The target is a stress-response A/B barrel domain-containing protein from Gammaproteobacteria, and the sequence used here may be just one domain of it.

Target sequence: MIKRISMWKLNDKSDAEEMKRALLSMKGQVACLLEIEVGINVSTHQSAYDVVFIGSFADDQALLEFESDEFHKGVGNTISKLRDHRVVIEYAC

The site is a mostly helical surface, with a loop and a strand at its edge. The binder is an antibody Fv, made of a heavy and a light variable domain.

Starting design: VH: EVKLLESGGGLVQPGGSQKLSCAASGFTLSKHDMSWVRQAPGKGLEWIGEISIFGVIVNYTPSLKDKFIISRDNAKNTLYLQMSKVRSEDTALYYCAREDDQKLDYWGQGTTLTVSS VL: DIVMTQAAFSNPVTLGTSASISCRSSKSLLHSNGKQNLYWYLQKPGQSPQLLIYQVTNRASGVPDRFSSSGSGTDFTLRISRVEAEDVGVYYCAQRSGLRITFGGGTKLEIK

Predicted structure:
Amino acid sequence: MIKRISMWKLNDKSDAEEMKRALLSMKGQVACLLEIEVGINVSTHQSAYDVVFIGSFADDQALLEFESDEFHKGVGNTISKLRDHRVVIEYAC
Amino acid sequence: EVKLLESGGGLVQPGGSQKLSCAASGFTLSKHDMSWVRQAPGKGLEWIGEISIFGVIVNYTPSLKDKFIISRDNAKNTLYLQMSKVRSEDTALYYCAREDDQKLDYWGQGTTLTVSS
Amino acid sequence: DIVMTQAAFSNPVTLGTSASISCRSSKSLLHSNGKQNLYWYLQKPGQSPQLLIYQVTNRASGVPDRFSSSGSGTDFTLRISRVEAEDVGVYYCAQRSGLRITFGGGTKLEIK
Repeated sequence: MIKRISMWKLNDKSDAEEMKRALLSMKGQVACLLEIEVGINVSTHQSAYDVVFIGSFADDQALLEFESDEFHKGVGNTISKLRDHRVVIEYAC
Repeated sequence: EVKLLESGGGLVQPGGSQKLSCAASGFTLSKHDMSWVRQAPGKGLEWIGEISIFGVIVNYTPSLKDKFIISRDNAKNTLYLQMSKVRSEDTALYYCAREDDQKLDYWGQGTTLTVSS
Repeated sequence: DIVMTQAAFSNPVTLGTSASISCRSSKSLLHSNGKQNLYWYLQKPGQSPQLLIYQVTNRASGVPDRFSSSGSGTDFTLRISRVEAEDVGVYYCAQRSGLRITFGGGTKLEIK
């Protein structure tokens, strides 16, 4: 099992709900994405990001399939319009 | 060769409805987000909205979101703009435009909608 | 909403000389990654718009190198060296800092 956590700072924080909606649209549409959670920041902390994605994948092969998945790529087009900056971590669990 | 051809314009009575089409050729529509842009006579460009490659995400200029519905039929390589309750201010040349890497790189010739009184 | 402001007319120029067209945004377009989603479009008389410049400085395919653009933050300038008769038209700046595109009002290039 591998988890990917992505966090974004948005160009405009008021677009956080739209980013969340776009990310959640993958649920049930991307077979290799086993679980998905999307959160919007509630913190005023100086280091806070705006939106988080947490996805679960069976293994490295599932991650390769995710990178090439056409539905995911379409969501990526929308995310790229909203994001200013992205950080990512992937870990075995 | 990339081509976009708008159609469905013409004369419409105030309060009426109209559906415009944009036929794409020379590229696969399902690979691109698409936009509608209009231009009233003698005026500048006004972005209406865009639709994502699978049609799940649609964004509009806020003041226009209740007037227009953008849809797409990827099997027919066609984009649509549905409008309702048209007014004289909706008289314009309507363009569809292809998006590539967040820029509008190809535009159709436009179709003219005229709202009579 | 980010408002893009342009003068309706450029200062008239003589063929073969340089022209400048200004564009101002109501909010900085500069992102933390250094990108600025500022675009220029040309609409020649009787034609649909065509993309000239994207992300402030990049020329679209087929656009002559006499077109250049610069600026940062809120102030942007399109420059046309050696103006030709075919350059006549209305020049629009546009921004896309998020999902929405807003156009400037357009600047008509005038030749003396």

Numbering runs sequentially along each chain rather than following an antibody scheme, and binder residues are marked heavy or light. Every structure and every change in binding described here is a computer prediction, not a laboratory measurement.

At the start, heavy Asp33, Glu50 and Glu99 form salt bridges with target Lys81. CDR-H2 lies against target Ala22 and the helix running from Glu70 to Thr78, while CDR-L1 reaches target Asn11 and Asp84.

## Round 1: light 96

The first swap is light arginine 96 to methionine, in CDR-L3. The arginine packs against target Lys81, putting like charges close together.

The prediction puts the variant level with the starting design, which remains the running best. Methionine finds no lasting contact. Heavy Asp33 gains a hydrogen bond to target Asn77, heavy Gln102 loses its bond to target Ser80, and light Leu99 shifts from target Glu18 toward Thr78. Any relief from repulsion may be offset by lost packing.

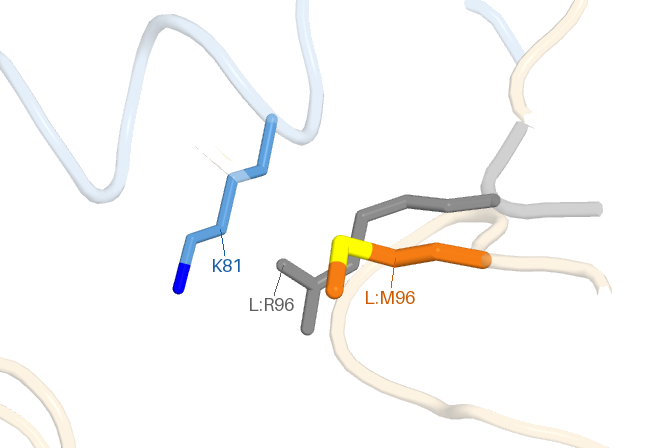
Light arginine 96 to methionine beside target Lys81, with the old side chain gray, the new one orange and target residues blue. Dashes in these pictures mark polar contacts in a single prediction; a bond that most other predictions lack is treated as absent in the text.

## Round 2: heavy 102

Heavy glutamine 102 goes to serine. This CDR-H3 glutamine hydrogen-bonds to the backbone of target Ser80 and rests on Lys81.

Affinity is expected to stay much the same, and the swap is not kept. The shorter serine only grazes target Lys81, so the glutamine's contacts appear dispensable.

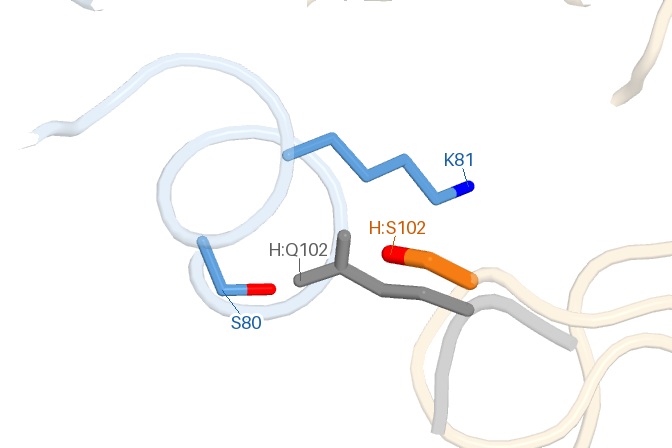
Heavy glutamine 102 to serine, with target Ser80 and Lys81.

## Round 3: heavy 99

The swap is heavy glutamate 99 to alanine, in CDR-H3, where the glutamate forms a salt bridge with target Lys81.

This variant comes out far behind the running best in the prediction. The model can no longer place the antibody with confidence, so there are no new contacts to read. Alanine has neither charge nor reach, and the lysine probably needs this partner even with other carboxylates nearby.

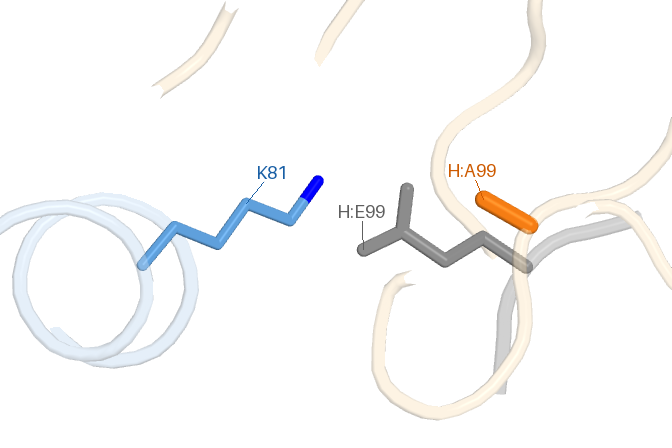
Heavy glutamate 99 to alanine, with target Lys81.

## Round 4: heavy 99 and light 98

Heavy glutamate 99 to proline is paired with light glycine 98 to glutamate. The former residue bridges to target Lys81; the CDR-L3 glycine only brushes target Asn11, Asp15 and Lys81.

Together they are expected to reduce affinity sharply, and no reliable binding mode emerges. Losing the salt bridge could be enough to explain this. The new light-chain acid evidently does not rescue it, though its own effect is unknown.

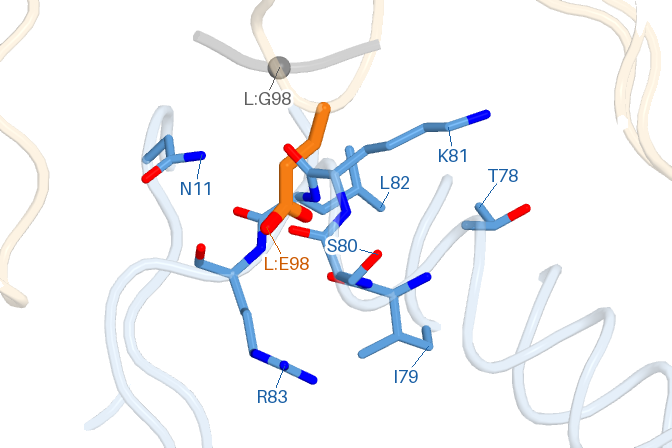
Light glycine 98 to glutamate, laid onto the earlier design's pose, with target Asn11 and Thr78 through Arg83.

## Round 5: heavy 99 and light 99

Heavy glutamate 99 to lysine comes with light leucine 99 to isoleucine. The glutamate pairs with target Lys81, and the leucine, in CDR-L3, packs against target Glu18, Lys81 and Leu82.

In the prediction the pair falls far behind, again without a trustworthy placement. A positive charge where target Lys81 had a negative partner is a likely cause. The isoleucine cannot be judged separately.

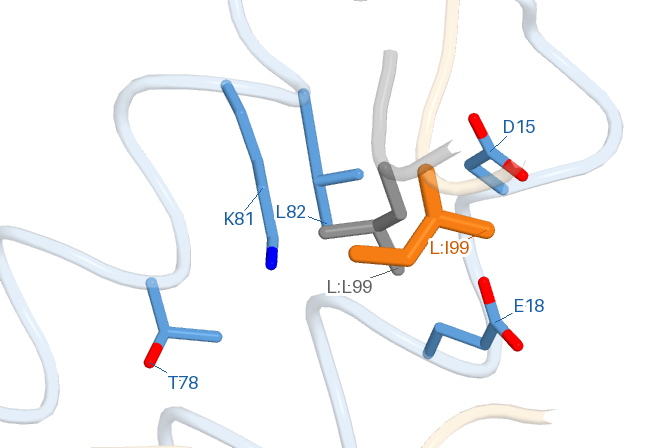
Light leucine 99 to isoleucine, with target Asp15, Glu18, Thr78, Lys81 and Leu82.

## Round 6: heavy 53 and light 33

The swaps are heavy isoleucine 53 to serine and light asparagine 33 to proline. The isoleucine, in CDR-H2, sits on target Gly74. The asparagine, in CDR-L1, hydrogen-bonds to the backbone of target Asp84.

The pair comes out far ahead in the prediction, and both swaps enter the running best. Serine hardly reaches target Gly74, and proline makes no stable contact. The changes lie nearby: heavy Val56 now packs on target Ser25, heavy Ile57 trades target Thr78 for Arg21, and heavy Lys31 loses its salt bridge to target Glu70. A smaller residue at heavy 53 may let CDR-H2 settle differently against the helices, but this round cannot divide the credit.

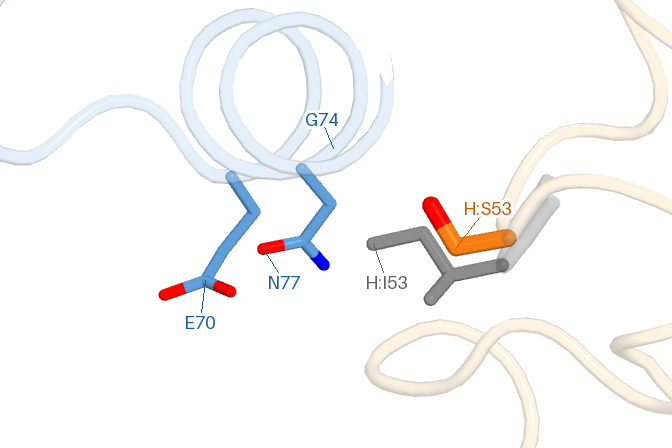
Heavy isoleucine 53 to serine, with target Glu70, Gly74 and Asn77.

## Round 7: heavy 56 and 99

Heavy valine 56 to tyrosine accompanies heavy glutamate 99 to glutamine. The valine, in CDR-H2, packs on target Ser25 and Phe71, while the glutamate bridges to Lys81.

A large reduction in affinity is expected, so neither is kept. Tyrosine only skims target Ser25, and heavy Ile57 slips from target Arg21 back to Thr78. Glutamine still hydrogen-bonds to target Lys81, but without a charge. That fits a need for an acid at heavy 99, although the bulky tyrosine may share the blame.

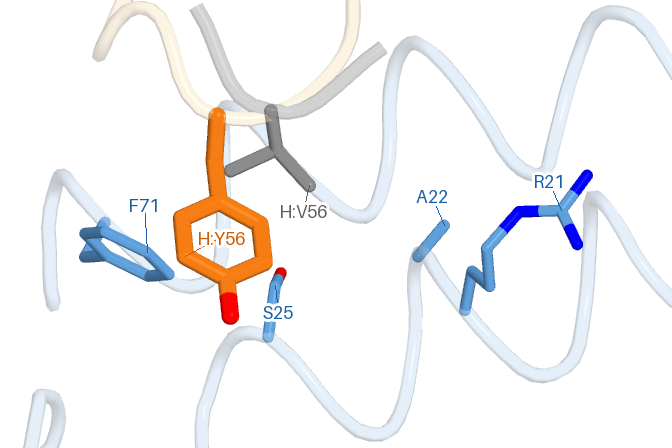
Heavy valine 56 to tyrosine, with target Arg21, Ala22, Ser25 and Phe71.

## Round 8: heavy 102

Here heavy glutamine 102 goes to aspartate. In the running best, the glutamine still bonds to the backbone of target Ser80 and lies on Lys81.

The prediction leaves this variant far behind. Aspartate scarcely contacts target Lys81, light Leu99 loses its packing on that lysine, and heavy Ile57 leaves target Arg21. Light Ser32 picks up a backbone hydrogen bond to target Asp84. Since serine was tolerated in round 2, shortness is an unlikely explanation. More plausibly, another negative charge disturbs an already acidic loop without forming a salt bridge of its own.

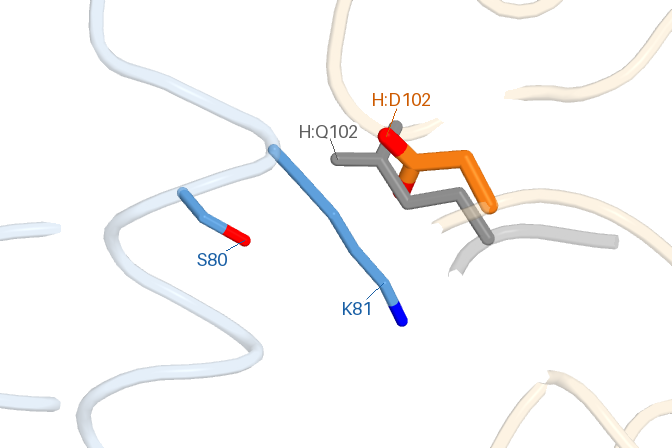
Heavy glutamine 102 to aspartate, with target Ser80 and Lys81.

## Round 9: heavy 54

The swap is heavy phenylalanine 54 to tyrosine. This CDR-H2 ring packs against target Glu70 and Phe71.

The change is expected to enhance affinity clearly, and it joins the running best. Tyrosine lies across target Phe71, Gly74 and Val75 and hydrogen-bonds to Thr78. Glycine's lack of a side chain probably leaves room for a flat ring on the helix, while the added hydroxyl finds a polar partner. Heavy Gln102 loses its bond to target Ser80, which again looks expendable.

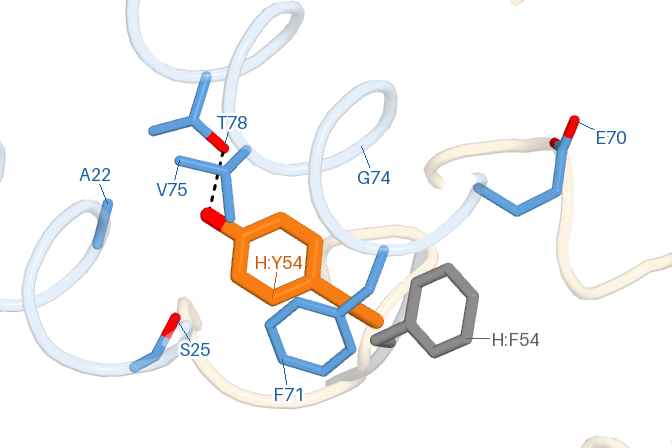
Heavy phenylalanine 54 to tyrosine, with target Ala22, Ser25, Glu70, Phe71, Gly74, Val75 and Thr78.

## Round 10: light 33

Light proline 33 goes to asparagine, the starting residue. The proline has no consistent contact with the target.

The two designs are about even in the prediction, so proline stays. Asparagine only brushes target Asp84, and heavy Tyr54 adds packing on target Thr78. Since undoing the proline changes little, heavy Ser53 probably supplied the gain in round 6, although this comparison is made with heavy Tyr54 present.

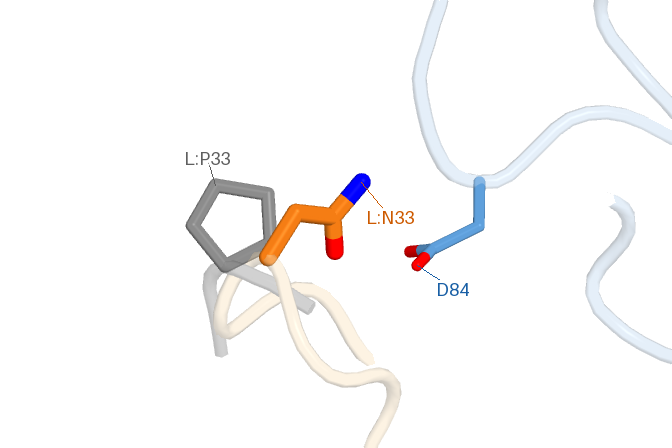
Light proline 33 to asparagine, with target Asp84.

## Round 11: light 99

Light leucine 99 goes to tyrosine. The leucine nestles among target Glu18, Lys81 and Leu82.

Affinity is expected to drop steeply, and the model finds no dependable arrangement of the complex. Leucine likely fits a confined spot between target Leu82 and the carbon stems of the charged residues, where a longer, rigid ring has too little room.

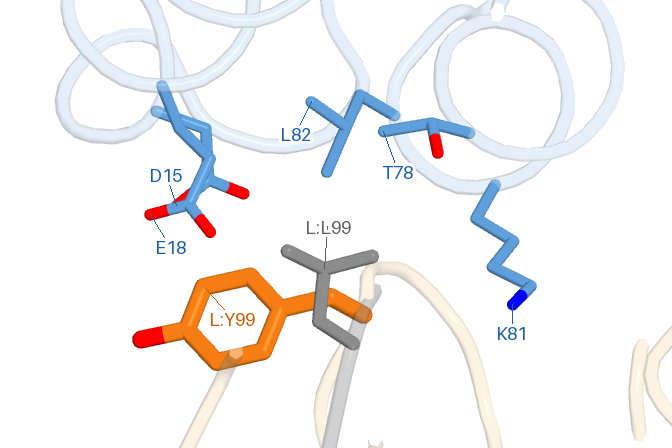
Light leucine 99 to tyrosine, with target Asp15, Glu18, Thr78, Lys81 and Leu82.

## Round 12: heavy 54 and 99

Heavy tyrosine 54 to isoleucine is combined with heavy glutamate 99 to leucine. The tyrosine covers target Phe71, Gly74 and Val75 and bonds to Thr78; the glutamate pairs with Lys81.

This design comes out far behind in the prediction, with its placement uncertain. Ring, hydroxyl and salt bridge all go at once. Given round 3, losing the acid could suffice, so the isoleucine's share is unknown.

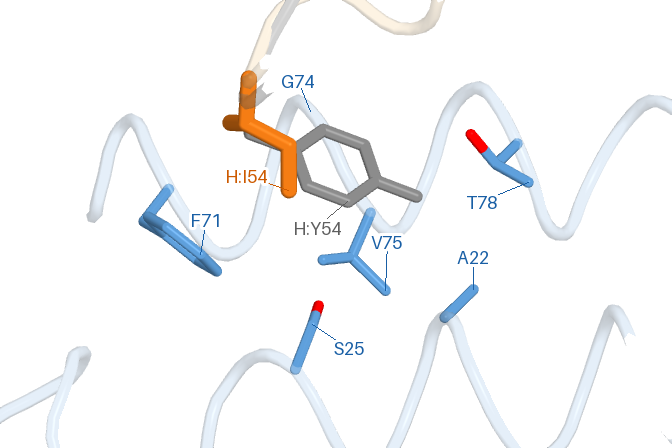
Heavy tyrosine 54 to isoleucine, with target Ala22, Ser25, Phe71, Gly74, Val75 and Thr78.

## Round 13: heavy 102 and light 31

The swaps are heavy glutamine 102 to glycine and light histidine 31 to arginine. The glutamine rests on target Lys81, and the CDR-L1 histidine on target Asn11.

They are expected to reduce affinity greatly. Glycine keeps no regular contact, while arginine retains target Asn11 and adds a hydrogen bond to the backbone of Arg83. Heavy Ile57 loses its packing on target Glu18. Glycine might loosen CDR-H3, or arginine might bring unwelcome charge to a basic patch, but the contacts do not settle the cause.

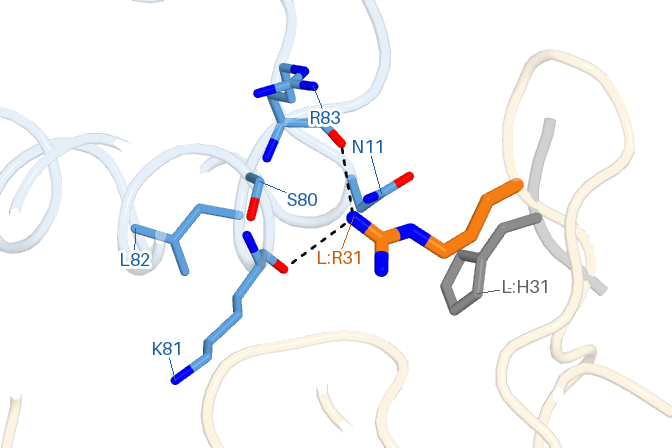
Light histidine 31 to arginine, with target Asn11 and Ser80 through Arg83.

## Round 14: heavy 57 and light 96

Heavy isoleucine 57 to phenylalanine comes with light arginine 96 to tyrosine. The isoleucine, in CDR-H2, packs on target Glu18, Arg21 and Ala22. The arginine lies against the like-charged target Lys81.

The prediction places the pair far behind the running best. Light Tyr96 packs on target Lys81 and hydrogen-bonds to it, which looks favorable locally. Heavy Phe57, however, exchanges target Ala22 for Thr78, and heavy Tyr54 shifts toward target Glu70, losing Gly74, Val75 and its bond to Thr78. The new phenylalanine may crowd out that tyrosine, though neither swap is tested alone.

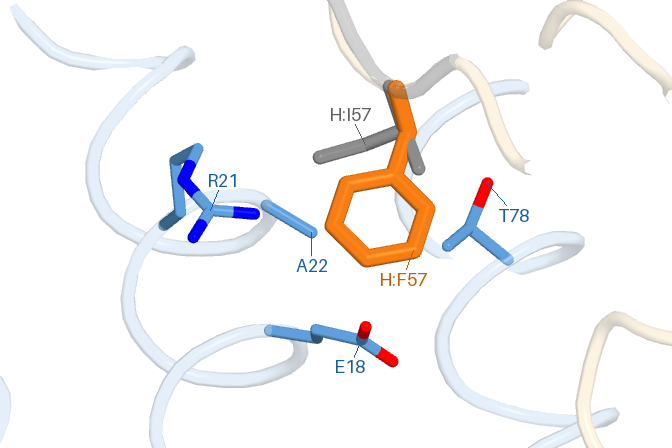
Heavy isoleucine 57 to phenylalanine, with target Glu18, Arg21, Ala22 and Thr78.

## Round 15: heavy 50

The swap is heavy glutamate 50 to aspartate, in CDR-H2. The glutamate forms a salt bridge with target Lys81.

A large loss of affinity is expected, and the swap is dropped. The salt bridge survives, but heavy Tyr54 loses its bond to target Thr78, heavy Val56 moves from target Ser25 to Phe71, and heavy Ile57 leaves target Glu18. Heavy Gln102 regains its bond to target Ser80, and light Lys27 bridges to target Asp12. The shorter acid may reach the lysine only by shifting the antibody, at the expense of the CDR-H2 fit.

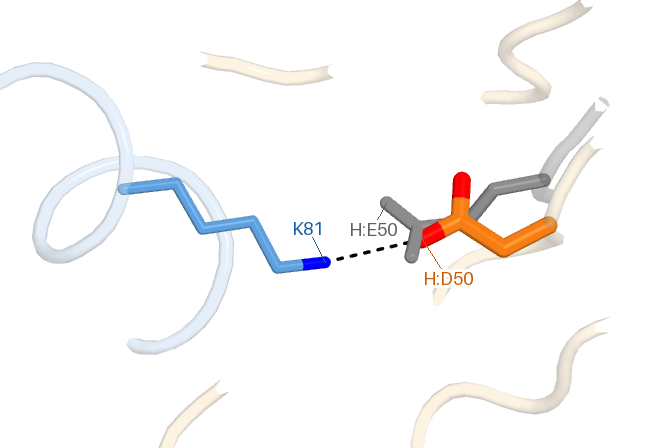
Heavy glutamate 50 to aspartate, with target Lys81.

## The resulting design

The best design overall is that of round 9, carrying heavy isoleucine 53 to serine, heavy phenylalanine 54 to tyrosine and light asparagine 33 to proline. It comes out far ahead of the start in the prediction, and its interface is modelled with confidence.

Final design: VH: EVKLLESGGGLVQPGGSQKLSCAASGFTLSKHDMSWVRQAPGKGLEWIGEISSYGVIVNYTPSLKDKFIISRDNAKNTLYLQMSKVRSEDTALYYCAREDDQKLDYWGQGTTLTVSS VL: DIVMTQAAFSNPVTLGTSASISCRSSKSLLHSPGKQNLYWYLQKPGQSPQLLIYQVTNRASGVPDRFSSSGSGTDFTLRISRVEAEDVGVYYCAQRSGLRITFGGGTKLEIK

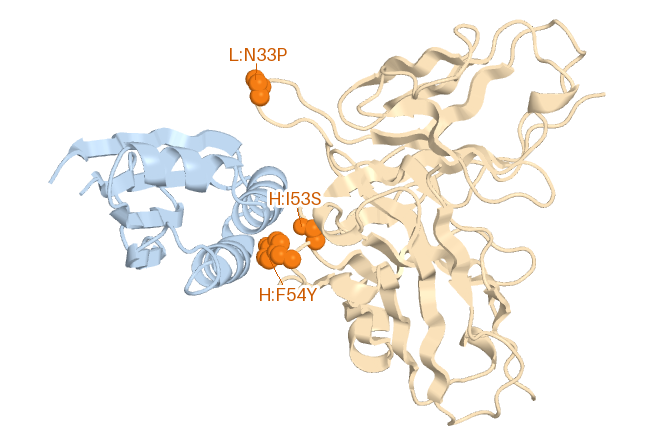
The whole final complex, with the target pale blue, the binder pale orange and the side chains that differ from the start as orange spheres.

## What this target wants

The predictions favor an interface centered on target Lys81, held by heavy Asp33, Glu50 and Glu99. Every variant lacking glutamate at heavy 99 falls far behind, and heavy 50 appears to need glutamate's length as well as its charge. Heavy Asp33 is never varied. Beside this cluster, the model prefers leucine to tyrosine at light 99, against target Glu18, Lys81 and Leu82.

On the helices, the predictions favor tyrosine at heavy 54, covering target Phe71, Gly74 and Val75 and bonding to Thr78, and probably a small residue such as serine at heavy 53. Compact aliphatic side chains look safest at heavy 56 and 57, though rings there are tried only alongside other swaps. Light 33 accepts asparagine or proline, light 96 arginine or methionine, and heavy 102 glutamine or serine.

The predictions argue against removing or shortening the glutamates around target Lys81, adding an acid at heavy 102, putting a bulky ring at light 99, or accepting a new contact at the cost of the CDR-H2 fit.